Reshaping an antibody against UPF0235 protein COU51_00825

The target is UPF0235 protein COU51_00825, or possibly one domain of it: MLINIKVIPNAKREQIKKTESGLRVYVNTPPEGGRANKAVIKLLSKELDVPKSKIEIISGEKSREKIIKINR

The starting antibody Fv, numbered sequentially along each chain, is: VH: EVQLVQSGGGLVKPGGSLRLSCAASGITFSGYAMSWVRQAPGKGLEWVSVIGDEGNTRYADSVKGRFTISRDNSKNTLYLQMNSLRAEDTAVYYCARSNNLWSLWGGFEYWGQGTLVTVSS VL: DIQMTQSPSSLSASVGDRVTITCRASQSVGANLNWYQQKPGKAPKLLIYAAKYLESGVPSRFSGSGSETEFTLTISSLHPDDFATYYCQQTLYNTPTTFGQGTKVEIK

Modelled complex:
């Protein structure tokens, strides 16, 4: 299954909110670099109760707008 | 086996009404948006309406105010109430389930078999 | 709304041919692009999602490529089962979904 997300960087608190467009994912890291993507996968793993290894960023690896695939 | 089974089509005069139904087996609607897509004879695909899991709706401009989409998750059933029908509404109507969780917009992984609606004097 | 334009509108091909169909969006849709196959009297079938990923059960001779505004569906070696009409669809997260006008692939 797929999930569309928008990453909100530099947030004071890390959190996930549902929207009509998928999920808005707040991370406290800057938008650049792999740290934001790692934080996104960690938050999704916790929210969905799914191992990080089942979560794949299939589009938008360097973008705030990402497509996530959940395997199994 | 996954199935979306449609019913409710037919021949109706302009200004008339029809209600389409789409019942699922082998899949759940929960968490997914459901859409109606139509195809006029010999023409391409046209999105008509979407309803999200939480009941939020959107409509194509051509049907806004005349069509009402609804869902009953307890029956795994999607509906389209079509009022004030016009000749240009003549089409095969498909129900479809998105592959995208929680978004109104996604690719259509599952489709019903299609229901013909003919609007003619 | 985002207009999707397919090219060509139709083509004739033989079994074994390589077939390429293009889809152009009037605005960037990122990778939010899907491809469908439709046979007469049948519902569309999802082939490709997120521009380049094969839906489960779709033969590997189908592939998708592109991003933003330009996308391509390729059939590496046409089979008898592949004579059909193909549609692209954009699913950008904040605008109503729209389809291309279709490309009919016919037997030569």
């Amino acid at each position: 299954m797929l999930i569309n997300i928008k990453v909100i960087p530099n947030a004071k608190r890390e959190q996930i909110k549902k929207t009509e467009s998928g999920l808005r994912v707040y991370v406290n890291t800057p938008p650049e670099g792999g740290r934001a993507n790692k934080a996104v996968i960690k938050l999704l793993s916790k929210e969905l109760d799914v191992p990080k290894s089942k979560i794949e960023i299939i589009s938008g690896e360097k973008s705030r707008e990402k497509i996530i695939k959940i395997n199994r | 086996e996954v199935q979306l089974v449609q019913s409710g089509g037919g021949l109706v005069k302009p200004g008339g009404s029809l209600r389409l139904s789409c019942a699922a087996s082998g899949i759940t609607f929960s968490g997914y948006a459901m859409s109606w897509v139509r195809q006029a004879p010999g023409k391409g695909l046209e999105w008509v309406s979407v309803i999200g899991d939480e009941g939020n709706t959107r409509y194509a401009d051509s049907v806004k105010g005349r069509f009402t989409i609804s869902r009953d998750n307890s029956k795994n059933t999607l509906y389209l109430q079509m009022n004030s029908l016009r000749a240009e509404d003549t089409a095969v109507y498909y129900c479809a389930r998105s592959n995208n969780l929680w978004s109104l917009w996604g690719g259509f992984e599952y489709w019903g078999q299609g229901t013909l609606v003919t609007v003619s004097s | 709304d985002i207009q999707m334009t397919q090219s060509p509108s139709s083509l004739s091909a033989s079994v074994g041919d390589r077939v390429t169909i293009t889809c152009r969006a009037s605005q960037s849709v990122g990778a939010n692009l899907n491809w469908y196959q439709q046979k007469p009297g049948k519902a569309p079938k999802l082939l490709i999602y997120a521009a380049k990923y094969l839906e489960s059960g779709v033969p590997s001779r189908f592939s998708g490529s592109g991003s933003e505004t330009e996308f391509t569906l390729t059939i590496s070696s046409l089979h008898p089962d592949d004579f059909a009409t193909y549609y692209c669809q954009q699913t950008l997260y904040n605008t109503p979904t729209t389809f291309g006008q279709g490309t009919k692939v016919e037997i030569k």

Every structure and outcome here is a computed prediction, and none comes from an assay.

Does the heavy L104N mutant bind less or more avidly than the starting design? Less avidly, by prediction. Leu104, in heavy CDR3, packs against the target's Glu20 and shares a backbone hydrogen bond with it. Asn keeps that bond but trades the packing for side-chain hydrogen bonding. Covering the glutamate's carbon stem may be worth more than offering it a polar partner.

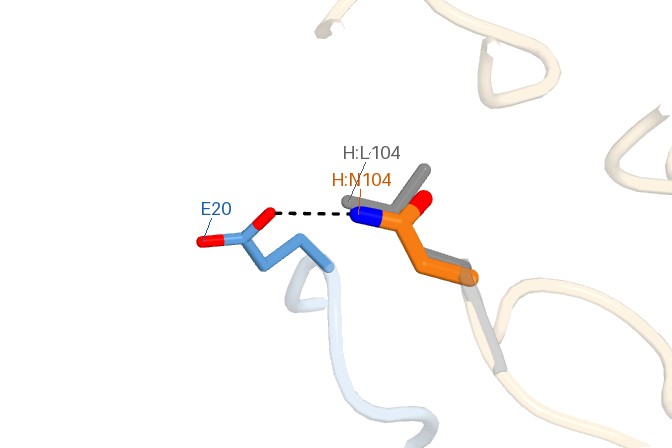
Heavy L104N beside Glu20, with the old side chain gray, the new one orange and the target's residues blue. Throughout, dashed lines are the polar contacts of just the one model drawn; the discussion ignores those that don't recur across predictions.

How would binding shift if the antibody took on heavy N100T with light Y49W and Y93Q? It would likely weaken. Heavy Thr100 still rests on the target's Leu2 but lacks Asn's hydrogen bonds to Asn4. Light Trp49, in the framework, reaches the target's Ile58 but drops Tyr's bond to Lys69, and light Gln93, in CDR3, loses Glu65. Heavy Asp53 gains a salt bridge to the target's Lys18, apparently too little to compensate.

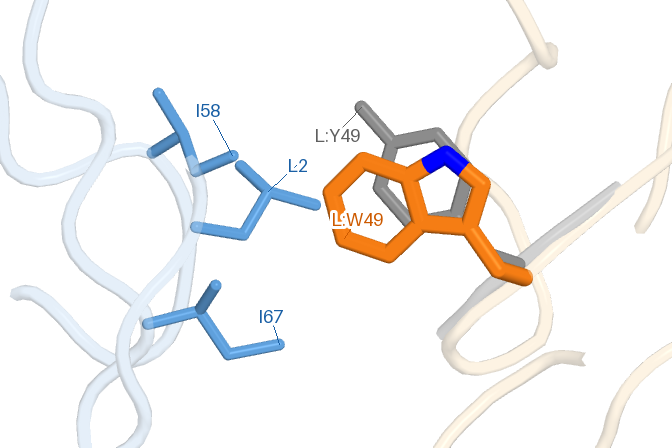
Light Y49W near the target's Leu2, Ile58 and Ile67, with the old binder laid onto the new pose.

What happens to binding if we go with heavy N100G and W102H plus light A31I? Predicted binding gets much weaker. Heavy Trp102 lies against the target's Ile3, Lys18, Leu23 and Leu48, a largely greasy patch. The smaller, more polar His packs only on Lys18, though it gains a backbone bond to Gly22. Heavy Gly100 gives up the bonds to the target's Asn4. These losses seem to outweigh light Ile31's added packing on the target's Ile58, Ser59 and Ile67.

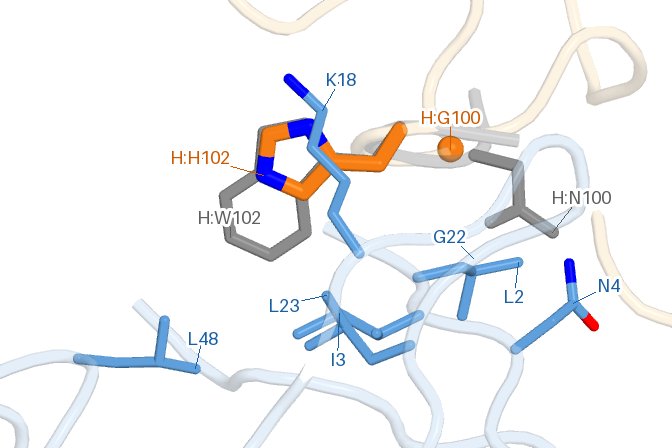
Heavy W102H and N100G among the target's Leu2, Asn4, Lys18, Leu23 and Leu48.

Is a mutant with heavy N100G and L101F and light N32D a less or more avid binder than the best design so far? It is predicted to be far less avid, and the model cannot place it reliably. Heavy Asn100 and light Asn32 both hydrogen-bond to the target's Asn4, while heavy Leu101 packs on Met1 and pairs with the backbone of Leu2. Disturbing so much along one target strand may be the trouble.

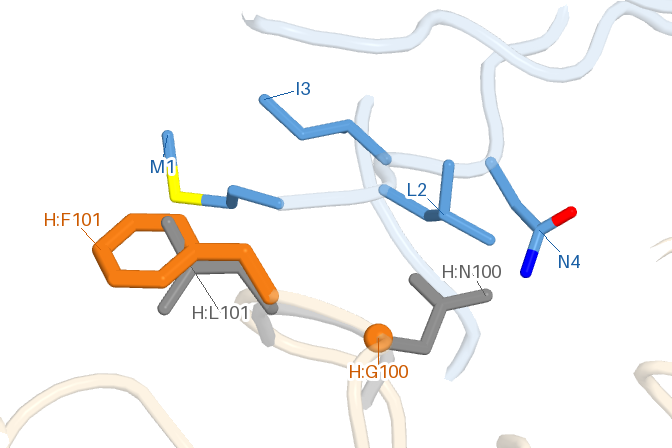
Heavy L101F and N100G with the target's Met1 through Asn4.

How would binding respond to heavy L101I with light Y49H and Y93W? It would likely weaken a great deal. Heavy Ile101 keeps Leu's contacts and adds the target's Ile3, and light Trp93 holds Ser21 and Glu65 much as Tyr does. The visible loss is light Tyr49's hydrogen bond to the target's Lys69, which His does not make. The contacts hardly explain so large a drop.

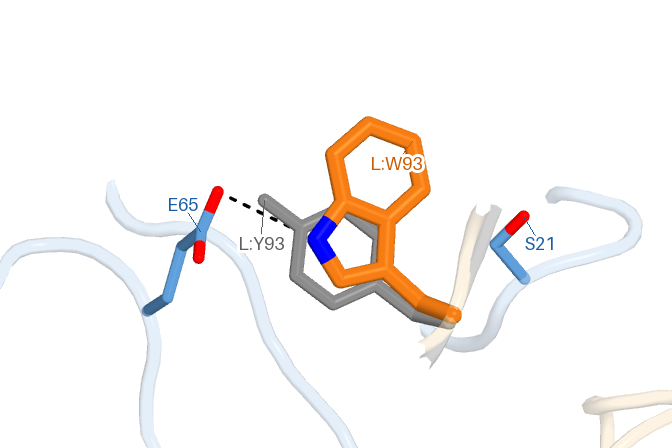
Light Y93W beside the target's Ser21 and Glu65.

What if we go with heavy N100D and S103P plus light Y93F? Predicted binding falls sharply, with no trustworthy pose. Asp puts a charge where heavy Asn100 bonds to the target's Asn4, Pro constrains the loop where heavy Ser103 meets Ser21, and Phe removes the hydroxyl from light Tyr93, which bonds to Glu65. Any of these could contribute.

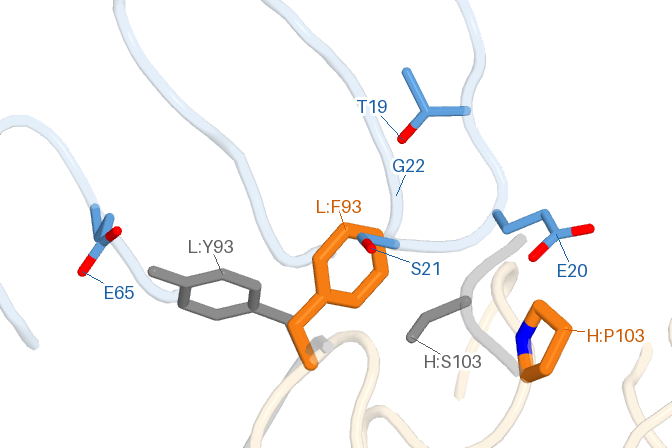
Light Y93F and heavy S103P near the target's Glu20, Ser21 and Glu65, with the mutant laid onto the earlier design's pose.

Does light Y93P alone bind less or more avidly than the best design so far? More avidly, the prediction says, and it is carried forward. Pro gives up Tyr's hydrogen bonds to the target's Ser21 and Glu65, keeps packing on Ser21 and adds packing on Asn4. A compact ring that stiffens light CDR3 may be worth more here than those polar contacts.

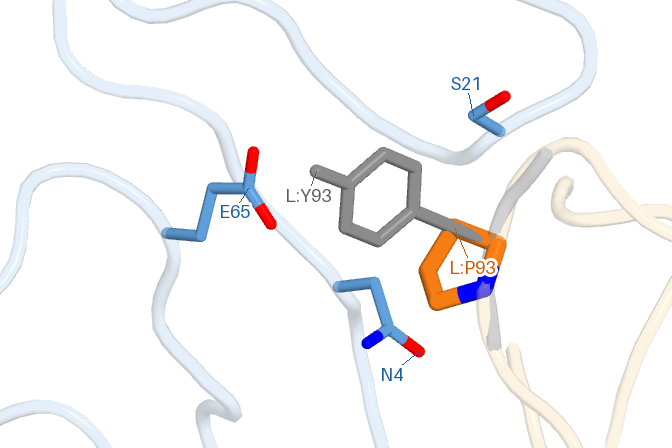
Light Y93P with the target's Asn4, Ser21 and Glu65.

How would binding shift with heavy R58V? It would likely weaken. Arg58, in heavy CDR2, forms a salt bridge with the target's Glu20, whereas the short, neutral Val makes no lasting contact. Heavy Asn56 and Leu104 also stop packing on Glu20, so the arginine may help hold that glutamate in place.

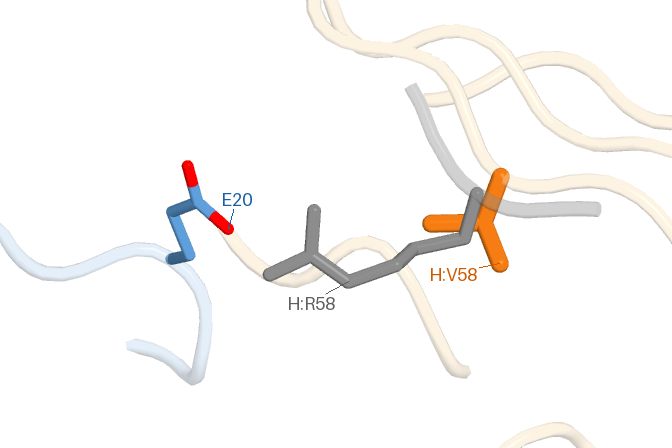
Heavy R58V beside the target's Glu20.

What happens with heavy N99R and L104H plus light Y49W? Binding is predicted to get much weaker, and no dependable pose emerges. Heavy Asn99 and light Tyr49 both rest on the target's Leu2, and heavy Leu104 on Glu20. Larger side chains around Leu2 could crowd it, but that is a guess.

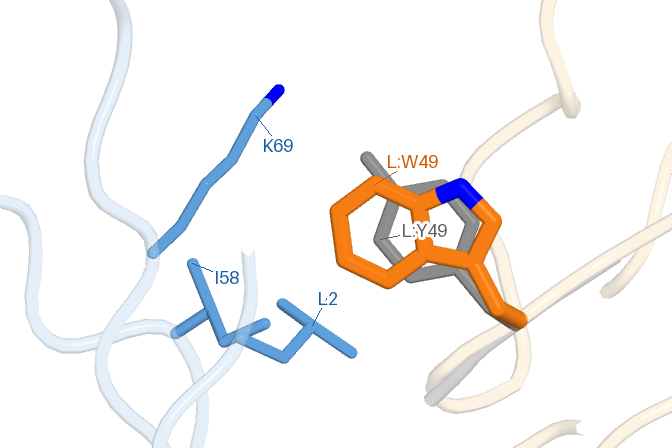
Light Y49W near the target's Leu2, Ile58 and Lys69.

Is the heavy N100I, L101V and W102N mutant less or more avid than the best design so far? Far less avid, as modelled. Heavy Ile100 packs along the target's Leu2 to Asn4 without Asn's hydrogen bonds, and heavy Val101 keeps Leu's contacts. Heavy Asn102 makes a backbone bond to the target's Gly22 but abandons Lys18, Leu23 and Leu48. Uncovering that patch is a plausible cause, though light Asn32 also loses its bond to the target's Asn4.

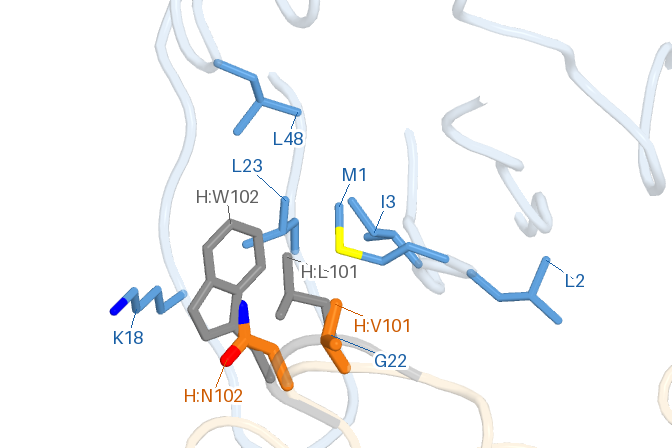
Heavy W102N and L101V near the target's Met1, Ile3, Lys18, Gly22, Leu23 and Leu48.

How would binding change if the antibody took on light P93H? It would likely weaken. His restores the backbone hydrogen bond to the target's Ser21 and still packs there, but loses Pro's packing on Asn4. This supports the idea that shape and rigidity matter more at this position than a hydrogen bond.

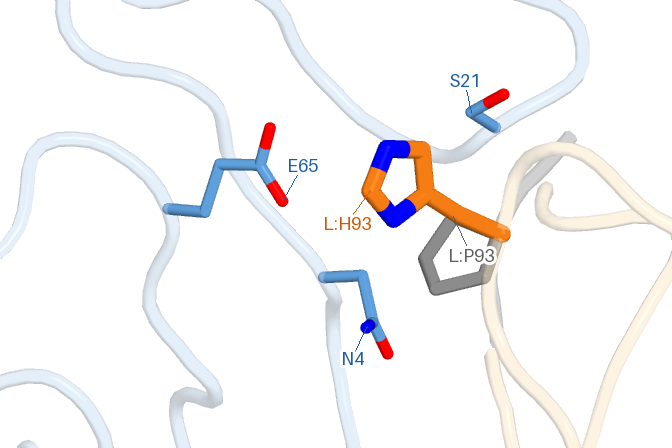
Light P93H with the target's Asn4, Ser21 and Glu65.

What if we go with heavy W102Y and S103P plus light Y53Q? Predicted binding gets weaker. Heavy Tyr102 covers the target's Ile3, Lys18, Gly22 and Leu23 and bonds to Asn4 through the backbone, but misses Leu48. Heavy Pro103 adds packing on the target's Asn4. Light Gln53, in CDR2, stays on the target's Ile58 without Tyr's hydrogen bond. Heavy Asn56 and Leu104 lose their bonds to the target's Glu20, hinting that the loop sits differently.

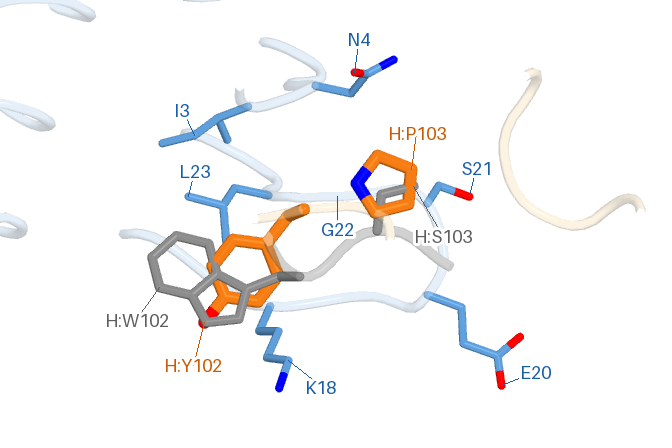
Heavy W102Y and S103P among the target's Ile3, Asn4, Lys18, Ser21 and Leu23.

Does heavy N56M with light N32D and Y49L bind less or more avidly than the best design so far? Far less avidly, by prediction, and its placement is uncertain. The original residues hydrogen-bond to the target's Glu20, Asn4 and Lys69, respectively. The Met and Leu side chains cannot stand in for such bonds, and Asp cannot donate one as Asn does, which may account for the drop.

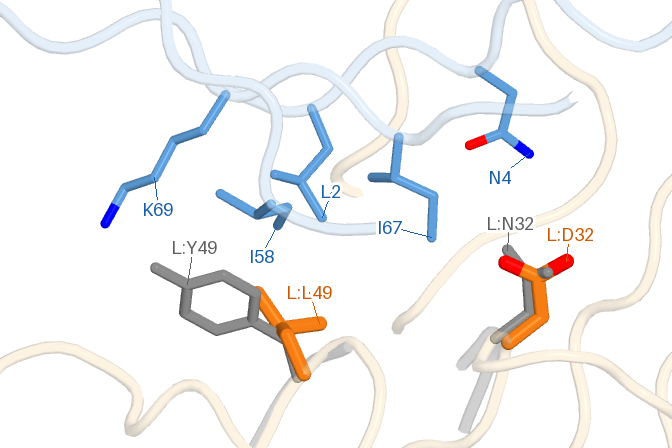
Light Y49L and N32D near the target's Leu2, Asn4 and Lys69.

How would binding shift with heavy L101F and L104K plus light Y49L? It would likely weaken greatly, and again the model finds no convincing pose. Phe adds bulk where heavy Leu101 fits against the target's Met1 and Ile3, and light Leu49 has no hydroxyl for Lys69. Heavy Lys104 could in principle pair with the target's Glu20, but any such benefit fails to show.

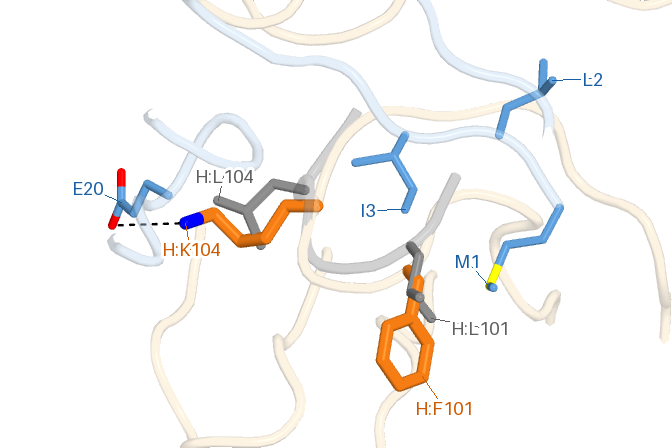
Heavy L101F and L104K near the target's Met1, Ile3 and Glu20.

What happens if we go with light A31E, Y49W and N94D? Predicted binding gets much weaker. Light Glu31 hydrogen-bonds to the target's Ser59, which Ala only grazes, and light Asp94 keeps Asn's bond to Ser21. Light Trp49 packs on the target's Leu2, Ile58 and Lys69 but loses the bond to Lys69, and heavy Asn100 comes off Leu2. The contacts explain this poorly; partly burying new negative charges may be costly.

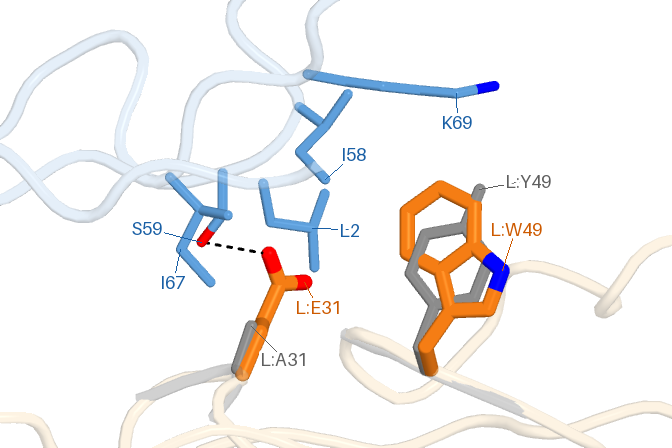
Light Y49W and A31E near the target's Leu2, Ile58, Ser59 and Lys69.

Is heavy L104Y less or more avid than the best design so far? It is predicted to be less avid. Tyr keeps both the backbone bond and the packing on the target's Glu20, but heavy Asn56 no longer packs there. With Asn also falling short at heavy 104, the spot seems to suit a medium-sized, nonpolar side chain.

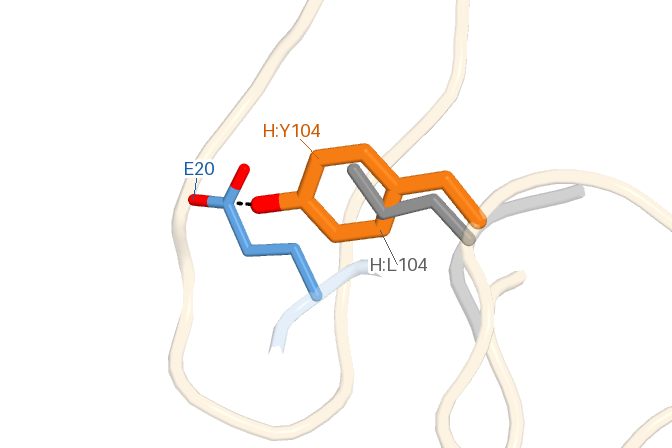
Heavy L104Y beside the target's Glu20.

How would binding shift if the antibody took on heavy N100T and W102Y with light Y53Q? It would probably strengthen, and all three mutations are carried forward. Heavy Tyr102 covers the target's Lys18, Leu23 and Leu48 as Trp does, adds Ile3 and Gly22, and makes a backbone bond to Gly22. That may outweigh the losses: heavy Thr100 only brushes the target's Leu2 and Asn4, light Gln53 lacks the bond to Ile58, heavy Asn56 leaves Glu20, and heavy Ser103 leaves Ser21. W102Y and Y53Q fared worse alongside S103P, so their value appears to depend on the rest of the loop.

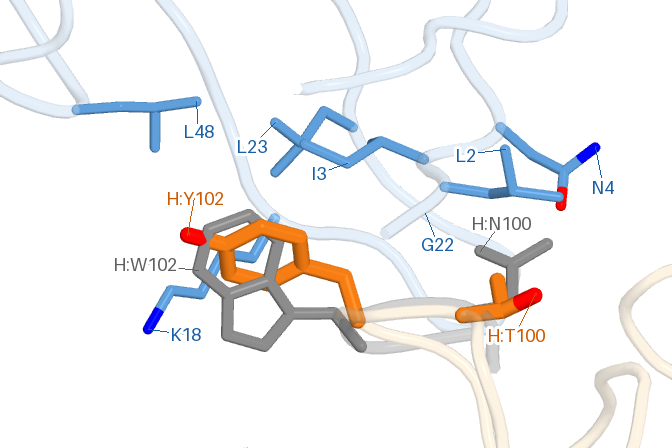
Heavy W102Y and N100T among the target's Leu2, Ile3, Asn4, Lys18, Gly22, Leu23 and Leu48.

What happens with heavy Y32S, N99M and W105Y? Predicted binding improves, and these are kept too. Heavy Met99 retains Asn's backbone bond and packing on the target's Leu2, and its greasy side chain may suit a leucine better. Heavy 32, in CDR1, only skims the target's Met1 before and after, and heavy 105 has no lasting contact either way. Heavy Ser103 returns to the target's Ser21 and light Tyr49 gains packing on Lys69, so the benefit could be indirect.

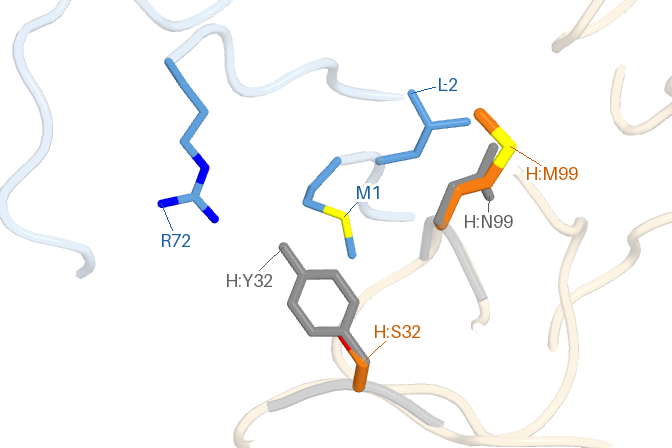
Heavy N99M and Y32S near the target's Met1, Leu2 and Arg72.

The best design overall carries heavy Y32S, N99M, N100T, W102Y and W105Y with light Y53Q and Y93P. It is predicted to bind far better than the start, with a confidently modelled interface.

Its sequence is: VH: EVQLVQSGGGLVKPGGSLRLSCAASGITFSGSAMSWVRQAPGKGLEWVSVIGDEGNTRYADSVKGRFTISRDNSKNTLYLQMNSLRAEDTAVYYCARSMTLYSLYGGFEYWGQGTLVTVSS VL: DIQMTQSPSSLSASVGDRVTITCRASQSVGANLNWYQQKPGKAPKLLIYAAKQLESGVPSRFSGSGSETEFTLTISSLHPDDFATYYCQQTLPNTPTTFGQGTKVEIK

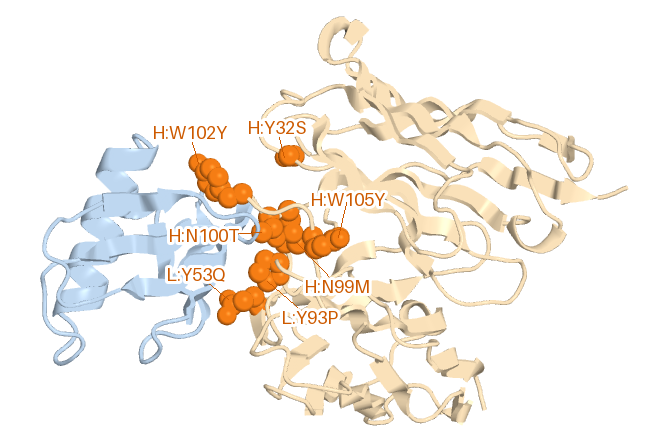
The final complex, with the target pale blue, the binder pale orange and the side chains that differ from the start as orange spheres.

So what does this target want? The predictions favor a heavy CDR3 that pairs its backbone with the target's first strand at Leu2, with Met at heavy 99 and Leu at heavy 101 supplying nonpolar cover. Heavy 102 appears to need a large aromatic, Tyr or Trp, over the target's Ile3, Lys18, Leu23 and Leu48. Beside it, a small Ser at heavy 103 meets the target's Ser21.

On the light chain, they favor Pro93 against the target's Asn4 and Ser21, Asn32 hydrogen-bonding to Asn4, and Tyr49 packing on Leu2 and Ile58 while bonding to Lys69. Gln is enough at light 53 to pack on the target's Ile58. Heavy Arg58 and Leu104 are worth keeping, since single replacements lowered predicted binding, although their contacts with the target's Glu20 are not prominent in the final model.

The predictions argue against His or Asn at heavy 102, Gly at heavy 100, Phe at heavy 101, Pro at heavy 103, Asp at light 32 and replacing light Tyr49, though each was tested only in combination. They also give little reason to chase hydrogen bonds for their own sake, since designs here can shed them and still come out ahead.